Nanobody recognition of an EVE domain protein

A phenylalanine projects from a loop of the target, an EVE domain-containing protein from Alkalicoccus, and offers its aromatic ring to a nanobody binder.

Target sequence: MAQQSSSYLLNTNFKYNPEAHEAMLREGKAAAFYSPWKEKIERIQEGDRVFLYQSGTGIVAVGIGSGILDTQEYRGDPEEEYFTPLDQFHILKTPLSAPEMRQAAQSQFMFAQTMIALKQAQSDRLWNYIQENRL

Starting nanobody: EVQLQESGGGLVQAGGSLRLSCAASGRTSDIVEVGWFRQAPGKEREFVAEIYWSSGSTYYADSVKGRFTISRDNAKNTVYLQMNSLKPEDTAVYYCAALAETPYSQVYWGQGTQVTVSS

Computed backbone of the complex, before any changes:
């Protein structure tokens, strides 16, 4: 089976939810909160690349979808956080700013709403650059 | 919810200037980034410029660096794109977009304003 993995840029929502942002980095997970955004976490499969983006800063961490989907209480509301642990999780030594992302990927990026899918070529260039230069 | 309304487009000769405006209304305190994007017929929408709300940092596509300037008027909740030294290849519908960080990250788009640069 020649299955192409997917790649996602996930916004950690740092301005509004710094605690969730910090938990994602501390625990090495991709997470989102409340419908319809939390259900986007279901799209991340085992082997998928995930880039964590902090608005105003850039990509701050990377990892690989574990294939595990779990839920937990968020701010008193049951099952309002969906999350997936990320394998091979790395916080970048130096965040990759938006201009650096565009240069490394040789492409433009739309704003990173909760979670967006990346094109394969875009993801390959971005991933390889980060692996070689920022970990 | 955030609403965005672009204005300032039009027809201009090559070498000329235009200033686009993007007026934001609604929950504007949630905005963290604003940018301008453009789409020419038959092409994908492309990034032009962005400004980060907290830091004021600006970034530009290589094709417009030195010619375009993005800025913000805090009192009016308005973002501007000053376009100088316009070229026919700048012809496109220009869209503003805002990234809002509420309990969710959400992108809001304006309806677009046409810019036509004649040779």
């Amino acid at each position: 089976m020649a299955q192409q993995s997917s790649s996602y840029l996930l916004n950690t929502n740092f301005k509004y939810n710094p605690e969730a942002h910090e938990a994602m980095l501390r625990e090495g997970k991709a997470a989102a909160f409340y419908s319809p955004w939390k259900e986007k976490i279901e799209r991340i499969q085992e082997g998928d690349r995930v880039f964590l983006y902090q608005s105003g800063t850039g990509i701050v961490a990377v990892g690989i979808g574990s294939g595990i989907l779990d839920t937990q209480e968020y701010r008193g509301d049951p099952e309002e956080e969906y999350f997936t642990p990320l394998d091979q999780f790395h916080i970048l030594k130096t965040p990759l700013s938006a201009p650096e992302m565009r240069q490394a990927a040789q492409s433009q990026f739309m704003f990173a709403q909760t979670m967006i899918a990346l094109k394969q070529a875009q993801s390959d260039r971005l991933w390889n650059y980060i692996q070689e230069n920022r970990l | 919810e955030v609403q965005l309304q672009e204005s300032g487009g039009g027809l201009v000769q090559a070498g000329g200037s235009l200033r686009l405006s993007c007026a934001a209304s609604g929950r504007t305190s949630d905005i963290v980034e604003v940018g301008w994007f453009r789409q020419a017929p038959g092409k994908e929408r492309e990034f032009v410029a962005e400004i980060y709300w907290s830091s004021g940092s600006t970034y530009y596509a290589d094709s417009v660096k030195g010619r375009f300037t993005i800025s913000r008027d805090n009192a009016k909740n308005t973002v501007y794109l000053q376009m100088n030294s316009l070229k026919p290849e700048d012809t496109a519908v220009y869209y503003c977009a805002a990234l809002a960080e509420t309990p969710y990250s959400q992108v809001y788009w304006g309806q677009g304003t046409q810019v036509t640069v004649s040779s």

That ring is target F111, and binder residues E33, F37, E50, A97, L99 and V107 gather around it. The binder's CDR1 meets target K15, while its CDR3 runs past target N11, N13, W37 and T114. Numbering is sequential along each chain and follows no antibody scheme.

Every structure here is a prediction, and every binding outcome is inferred from those predictions without measurement. Each variant makes its swaps in the parent sequence, the best design up to that point.

1. The first variant combines D30Y and S105K. Binder D30 only grazes target K15, whereas S105 rests against target N11 and Q113 and hydrogen-bonds through its backbone to T114. The modelled interaction gets weaker, and the parent sequence stays. The variant has no reliable placement on the target. Lysine may be too long for the serine's space, but its effect cannot be separated from that of D30Y.

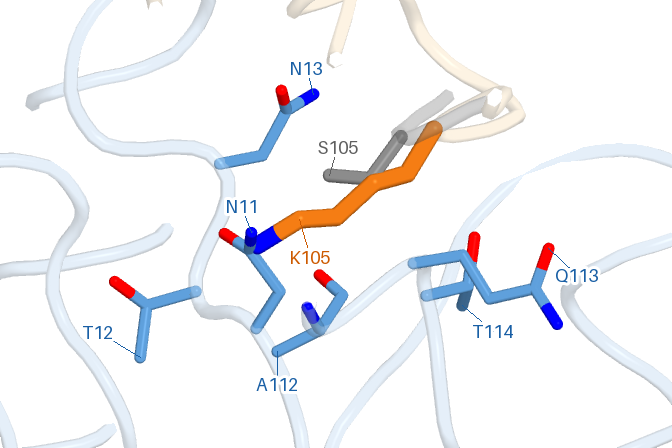
S105K is laid onto the parent's pose, with the old side chain gray, the new one orange, and target residues including N11, Q113 and T114 blue. Here and below, any dashes link polar atoms that lie close in one sampled model; the text goes by what most predictions agree on, which may be fewer bonds.

2. T102I and V107D both alter CDR3. The backbone of binder T102 hydrogen-bonds to target N13, and binder V107 lies against target F111 and Q113. This variant is a poorer predicted binder and is dropped. Its binding geometry is uncertain. A carboxylate beside the aromatic ring is a plausible cost, although the isoleucine could also contribute.

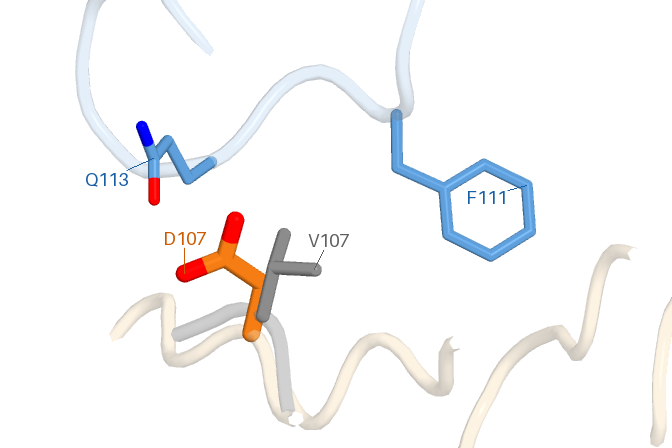
V107D is laid onto the parent's pose beside target F111 and Q113.

3. L99E replaces a binder leucine that touches target F111. Predicted binding weakens, so the leucine remains. No dependable pose emerges. The likely cause is that glutamate must shed water to approach the ring, while offering less nonpolar surface in return.

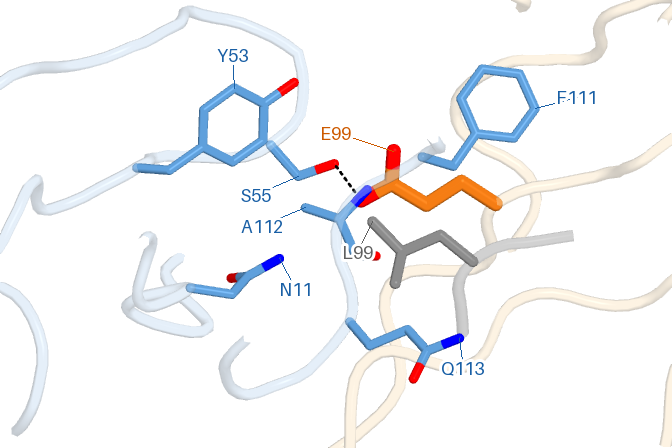
L99E is shown with target residues including Y53, F111 and Q113.

4. P103H changes a CDR3 proline that leans on target Y16 and makes a backbone hydrogen bond to target N13. The modelled interaction gets stronger, and the swap enters the parent sequence. Histidine keeps both contacts and also reaches target Y34 and W37, suggesting that its flat ring suits this aromatic patch. Elsewhere, binder R45 meets target M110 and binder S105 adds a hydrogen bond to the target T114 backbone, while binder E101 loses its bond to the target F14 backbone.

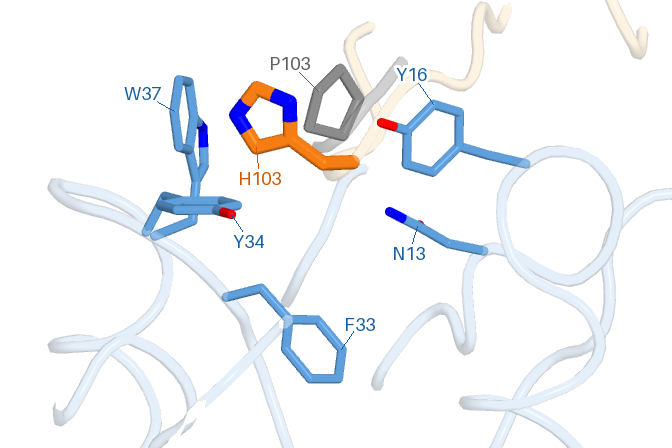
P103H is shown with target N13, Y16, F33, Y34 and W37.

5. In CDR2, Y59N shortens a side chain that sits against P99 in a target helix. The result is a better predicted binder, and N59 is carried forward with H103. Asparagine still touches the proline. Binder H103 gains contact with target Y74, but binder V32 parts from target S55, and binder E33 loses hydrogen bonds to target Y53 and G56. These contacts do not readily explain the gain.

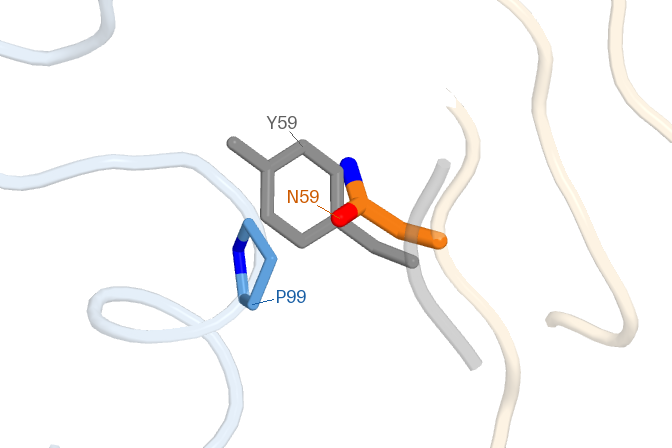
Y59N is shown beside target P99.

6. A97N puts an amide in place of a binder methyl group that contacts target F111. Predicted binding is essentially unchanged, and the parent sequence keeps alanine. The asparagine finds no lasting partner on the target. Binder F37 also loses touch with target F111, while binder H103 trades target Y74 for W37. Some packing around the phenylalanine thus appears dispensable.

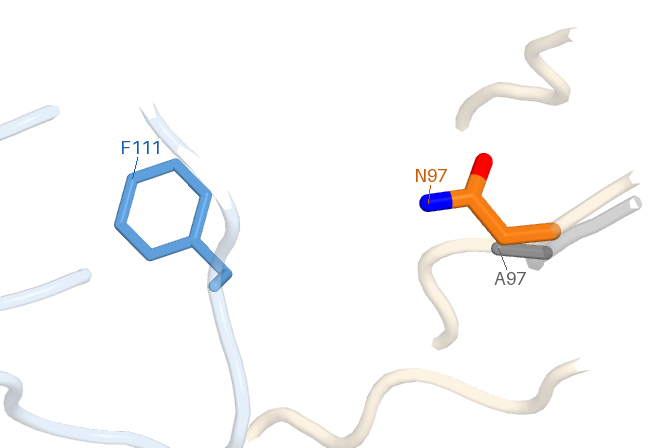
A97N is shown beside target F111.

7. S105T adds a methyl branch to the binder serine, which fits against target N11 and Q113 and hydrogen-bonds to N11 and T114. The modelled interaction gets weaker, and the swap is discarded. Threonine preserves the packing and the bonds made by its own backbone, but the side-chain hydrogen bonds disappear. Binder E101, T102 and H103 lose contacts with target N11, Y16 and Y74, respectively. The branch may fit awkwardly where the chains approach closely.

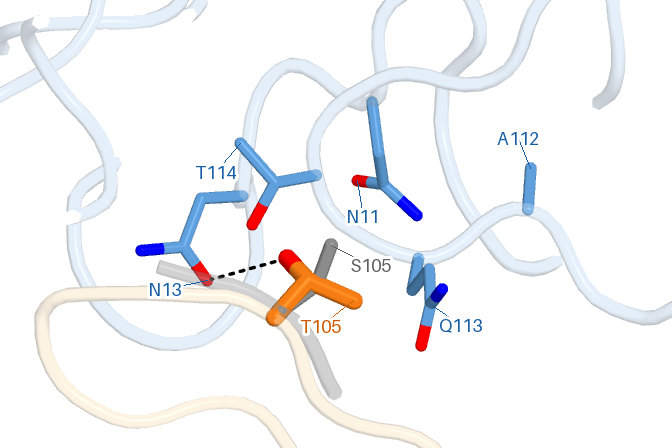
S105T is shown among target N11, N13, A112, Q113 and T114.

8. G35A now accompanies S105T. Binder G35 lies at the edge of contact with target F111, and the serine again starts against target N11, Q113 and T114. The pair gives a poorer predicted binder than the parent sequence, and neither swap is kept. Alanine does pack against the ring, but the losses seen with threonine alone recur. The added nonpolar contact seems insufficient to offset S105T.

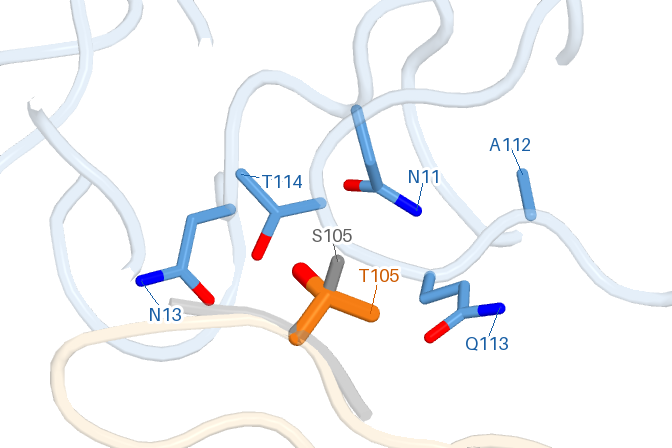
The S105T swap of this pair is shown with target N11, N13, A112, Q113 and T114.

9. S105G removes the binder side chain that hydrogen-bonds to target N11 and the T114 backbone. Predicted binding becomes far weaker, and serine stays. The model settles on no trustworthy complex. Glycine leaves space unfilled and gives the backbone more freedom, either of which could unsettle the pairing of CDR3 with target T114.

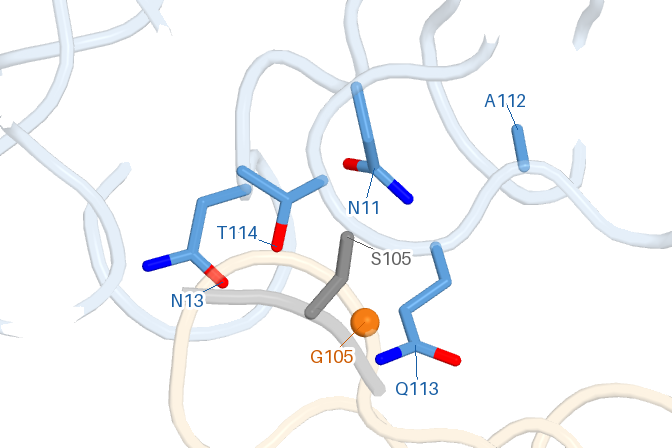
S105G is shown among target N11, N13, A112, Q113 and T114.

10. S105L brings a larger, nonpolar side chain to the same niche among target N11, Q113 and T114. This variant is a much poorer predicted binder and is set aside. Its contacts cannot be assigned with confidence. Taken with threonine and glycine, leucine suggests a tight space that needs some filling but has little room for branching or bulk.

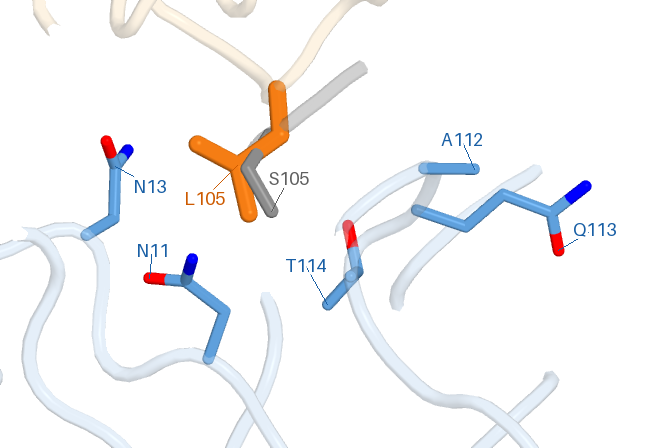
S105L is shown among target N11, N13, A112, Q113 and T114.

11. S29D and E101N add a negative charge to CDR1 and remove one from CDR3. The backbone of binder S29 bonds to target K15. Binder E101 touches target N13 and hydrogen-bonds to target N11, S55 and the K15 backbone. The modelled interaction gets far weaker, leaving the parent sequence in place. No convincing pose is found. A shorter, neutral amide may be unable to span the glutamate's partners, though S29D may share responsibility.

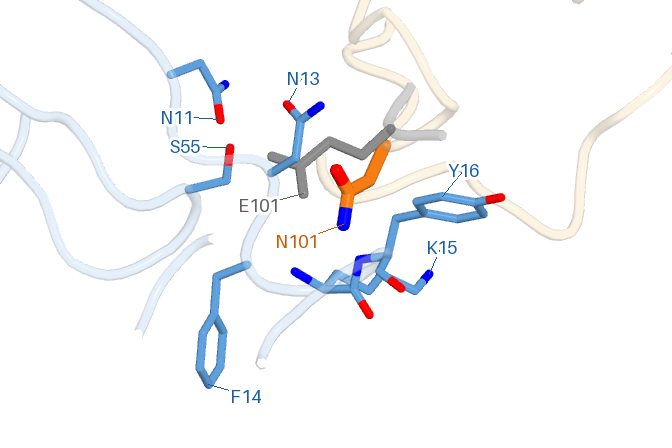
E101N is laid onto the parent's pose near target N11, N13, F14, K15, Y16 and S55.

12. E33Q is paired with H103G. Binder E33 adjoins target F111, while binder H103 lies against target Y16, Y34 and Y74 and bonds through its backbone to N13. A poorer predicted binder results, and it is not retained. Glutamine maintains the contact with F111, but glycine merely brushes N13 and Y16. A salt bridge appears between binder E44 and target K119. Lost aromatic packing is the likelier cause of the decline, although neither swap is tested alone.

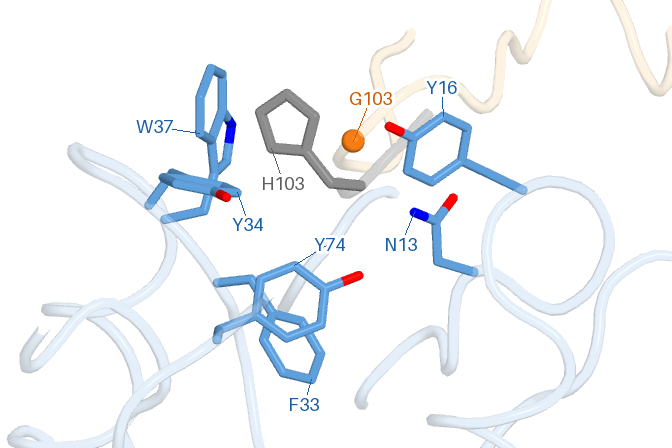
H103G is shown with target residues including N13, Y16, Y34 and Y74.

13. G35N adds a side chain where the binder scarcely reaches target F111, and E101D shortens the glutamate that bonds to target N11, S55 and the K15 backbone. Predicted binding falls steeply, so the parent sequence stands. The variant lacks a reliable pose. Because aspartate preserves the charge, reach may matter at binder position 101, but crowding by the new asparagine is also possible.

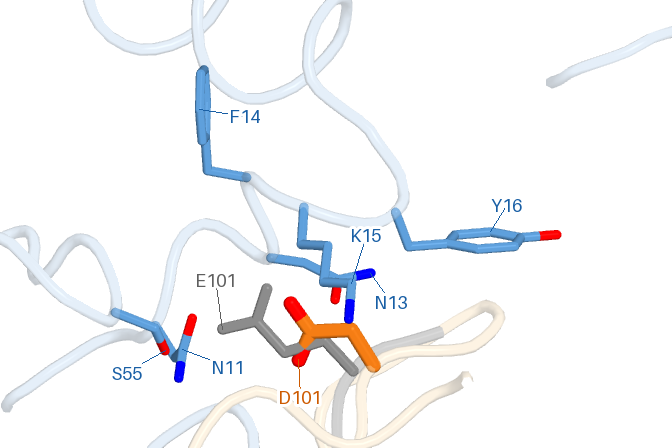
E101D is shown with target N11, N13, F14, K15, Y16 and S55.

14. Y104I and S105P change neighbours in CDR3. Binder Y104 rests on target W37, and the serine engages target N11, Q113 and T114. The modelled interaction gets far stronger, and both swaps join the parent sequence. Isoleucine contacts target Y34 and W37. Proline nestles against target N11, N13, W37 and T114, keeping the backbone-to-backbone hydrogen bond with T114. Its compact ring may fill the niche and stiffen the loop, making a hydroxyl unnecessary, but the credit belongs to the pair. Binder E101 gains a bond to the target F14 backbone and packing against K15. The neighbouring contacts lost with S105T vanish here too, so they are probably not essential.

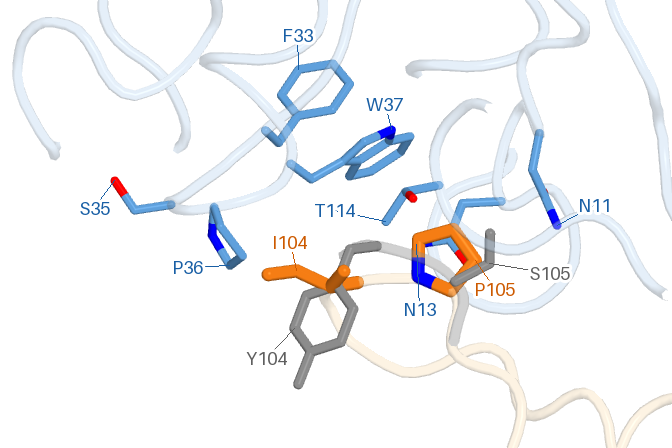
Y104I and S105P are shown with target residues including N11, N13, W37 and T114.

15. S54D introduces a charge at a CDR2 position with no persistent target contact. Predicted binding holds about level, and the swap is not adopted. Aspartate only skims target K15, perhaps too loosely for a useful salt bridge. Hydrogen bonds return from binder E33 to target Y53 and G56, and from binder E101 to target N11, without evident benefit.

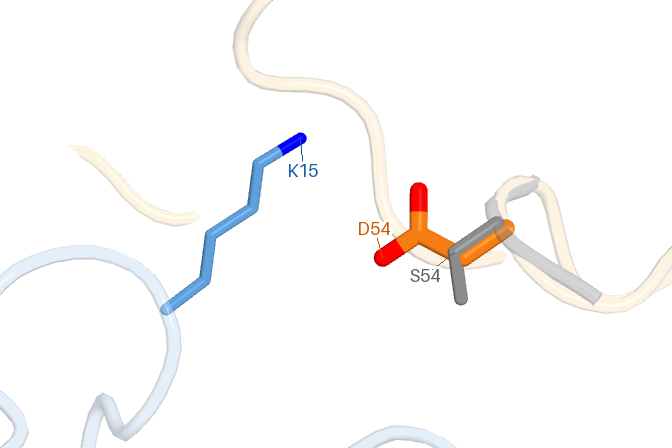
S54D is shown near target K15.

16. D30Q neutralizes a CDR1 residue in marginal contact with target K15. The modelled interaction is much the same, and the parent sequence is retained. Glutamine lightly touches target Y16. Binder S29 and I31 lose their backbone bonds to target K15, and binder E101 loses its bond to target S55, which suggests some tolerance in this part of the interface.

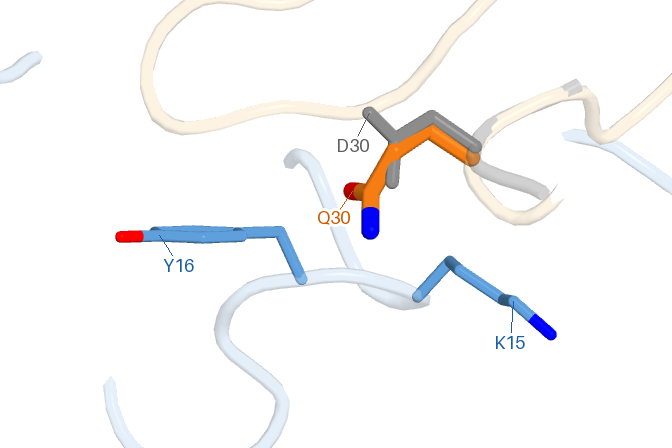
D30Q is shown near target K15 and Y16.

The best design overall is variant 14, which carries Y59N, P103H, Y104I and S105P and is a far better predicted binder than the starting nanobody.

Final sequence: EVQLQESGGGLVQAGGSLRLSCAASGRTSDIVEVGWFRQAPGKEREFVAEIYWSSGSTNYADSVKGRFTISRDNAKNTVYLQMNSLKPEDTAVYYCAALAETHIPQVYWGQGTQVTVSS

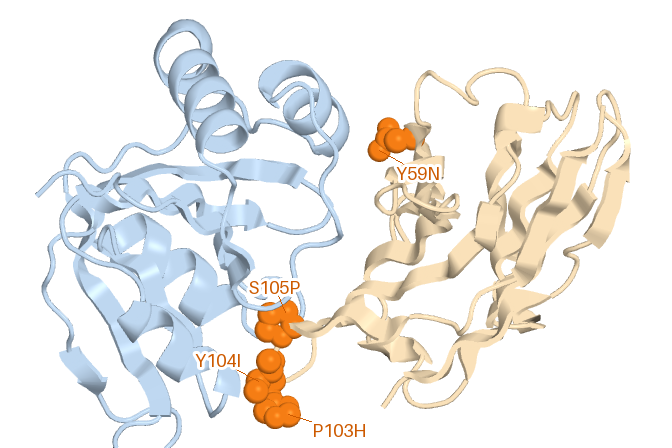
The final complex shows the target in pale blue and the binder in pale orange, with side chains that differ from the start as orange spheres.

The predictions favor a binder whose CDR3 fits closely against target Y16, Y34 and W37 and pairs with the backbone of target T114. Histidine is preferred to proline at binder position 103, and isoleucine at 104 is favored together with proline at 105. Position 105 appears to need a compact shape: serine serves, whereas glycine, threonine and leucine each weaken predicted binding. Glutamate at binder 101 reaches the backbone of target F14 and K15 and seems worth keeping, although its shorter replacements are tried only alongside other swaps.

Around target F111, the models favor retaining nonpolar L99 and V107 in the binder and avoiding a carboxylate, most clearly at 99. Binder F37 and W109 cover target M110, and binder E50 forms a salt bridge with target R102, though no swap tests these. Facing target P99, asparagine is preferred to tyrosine at binder 59. The charge swaps D30Q and S54D at the rim bring no clear predicted gain, so the better prospect appears to be a close fit of shape along CDR3.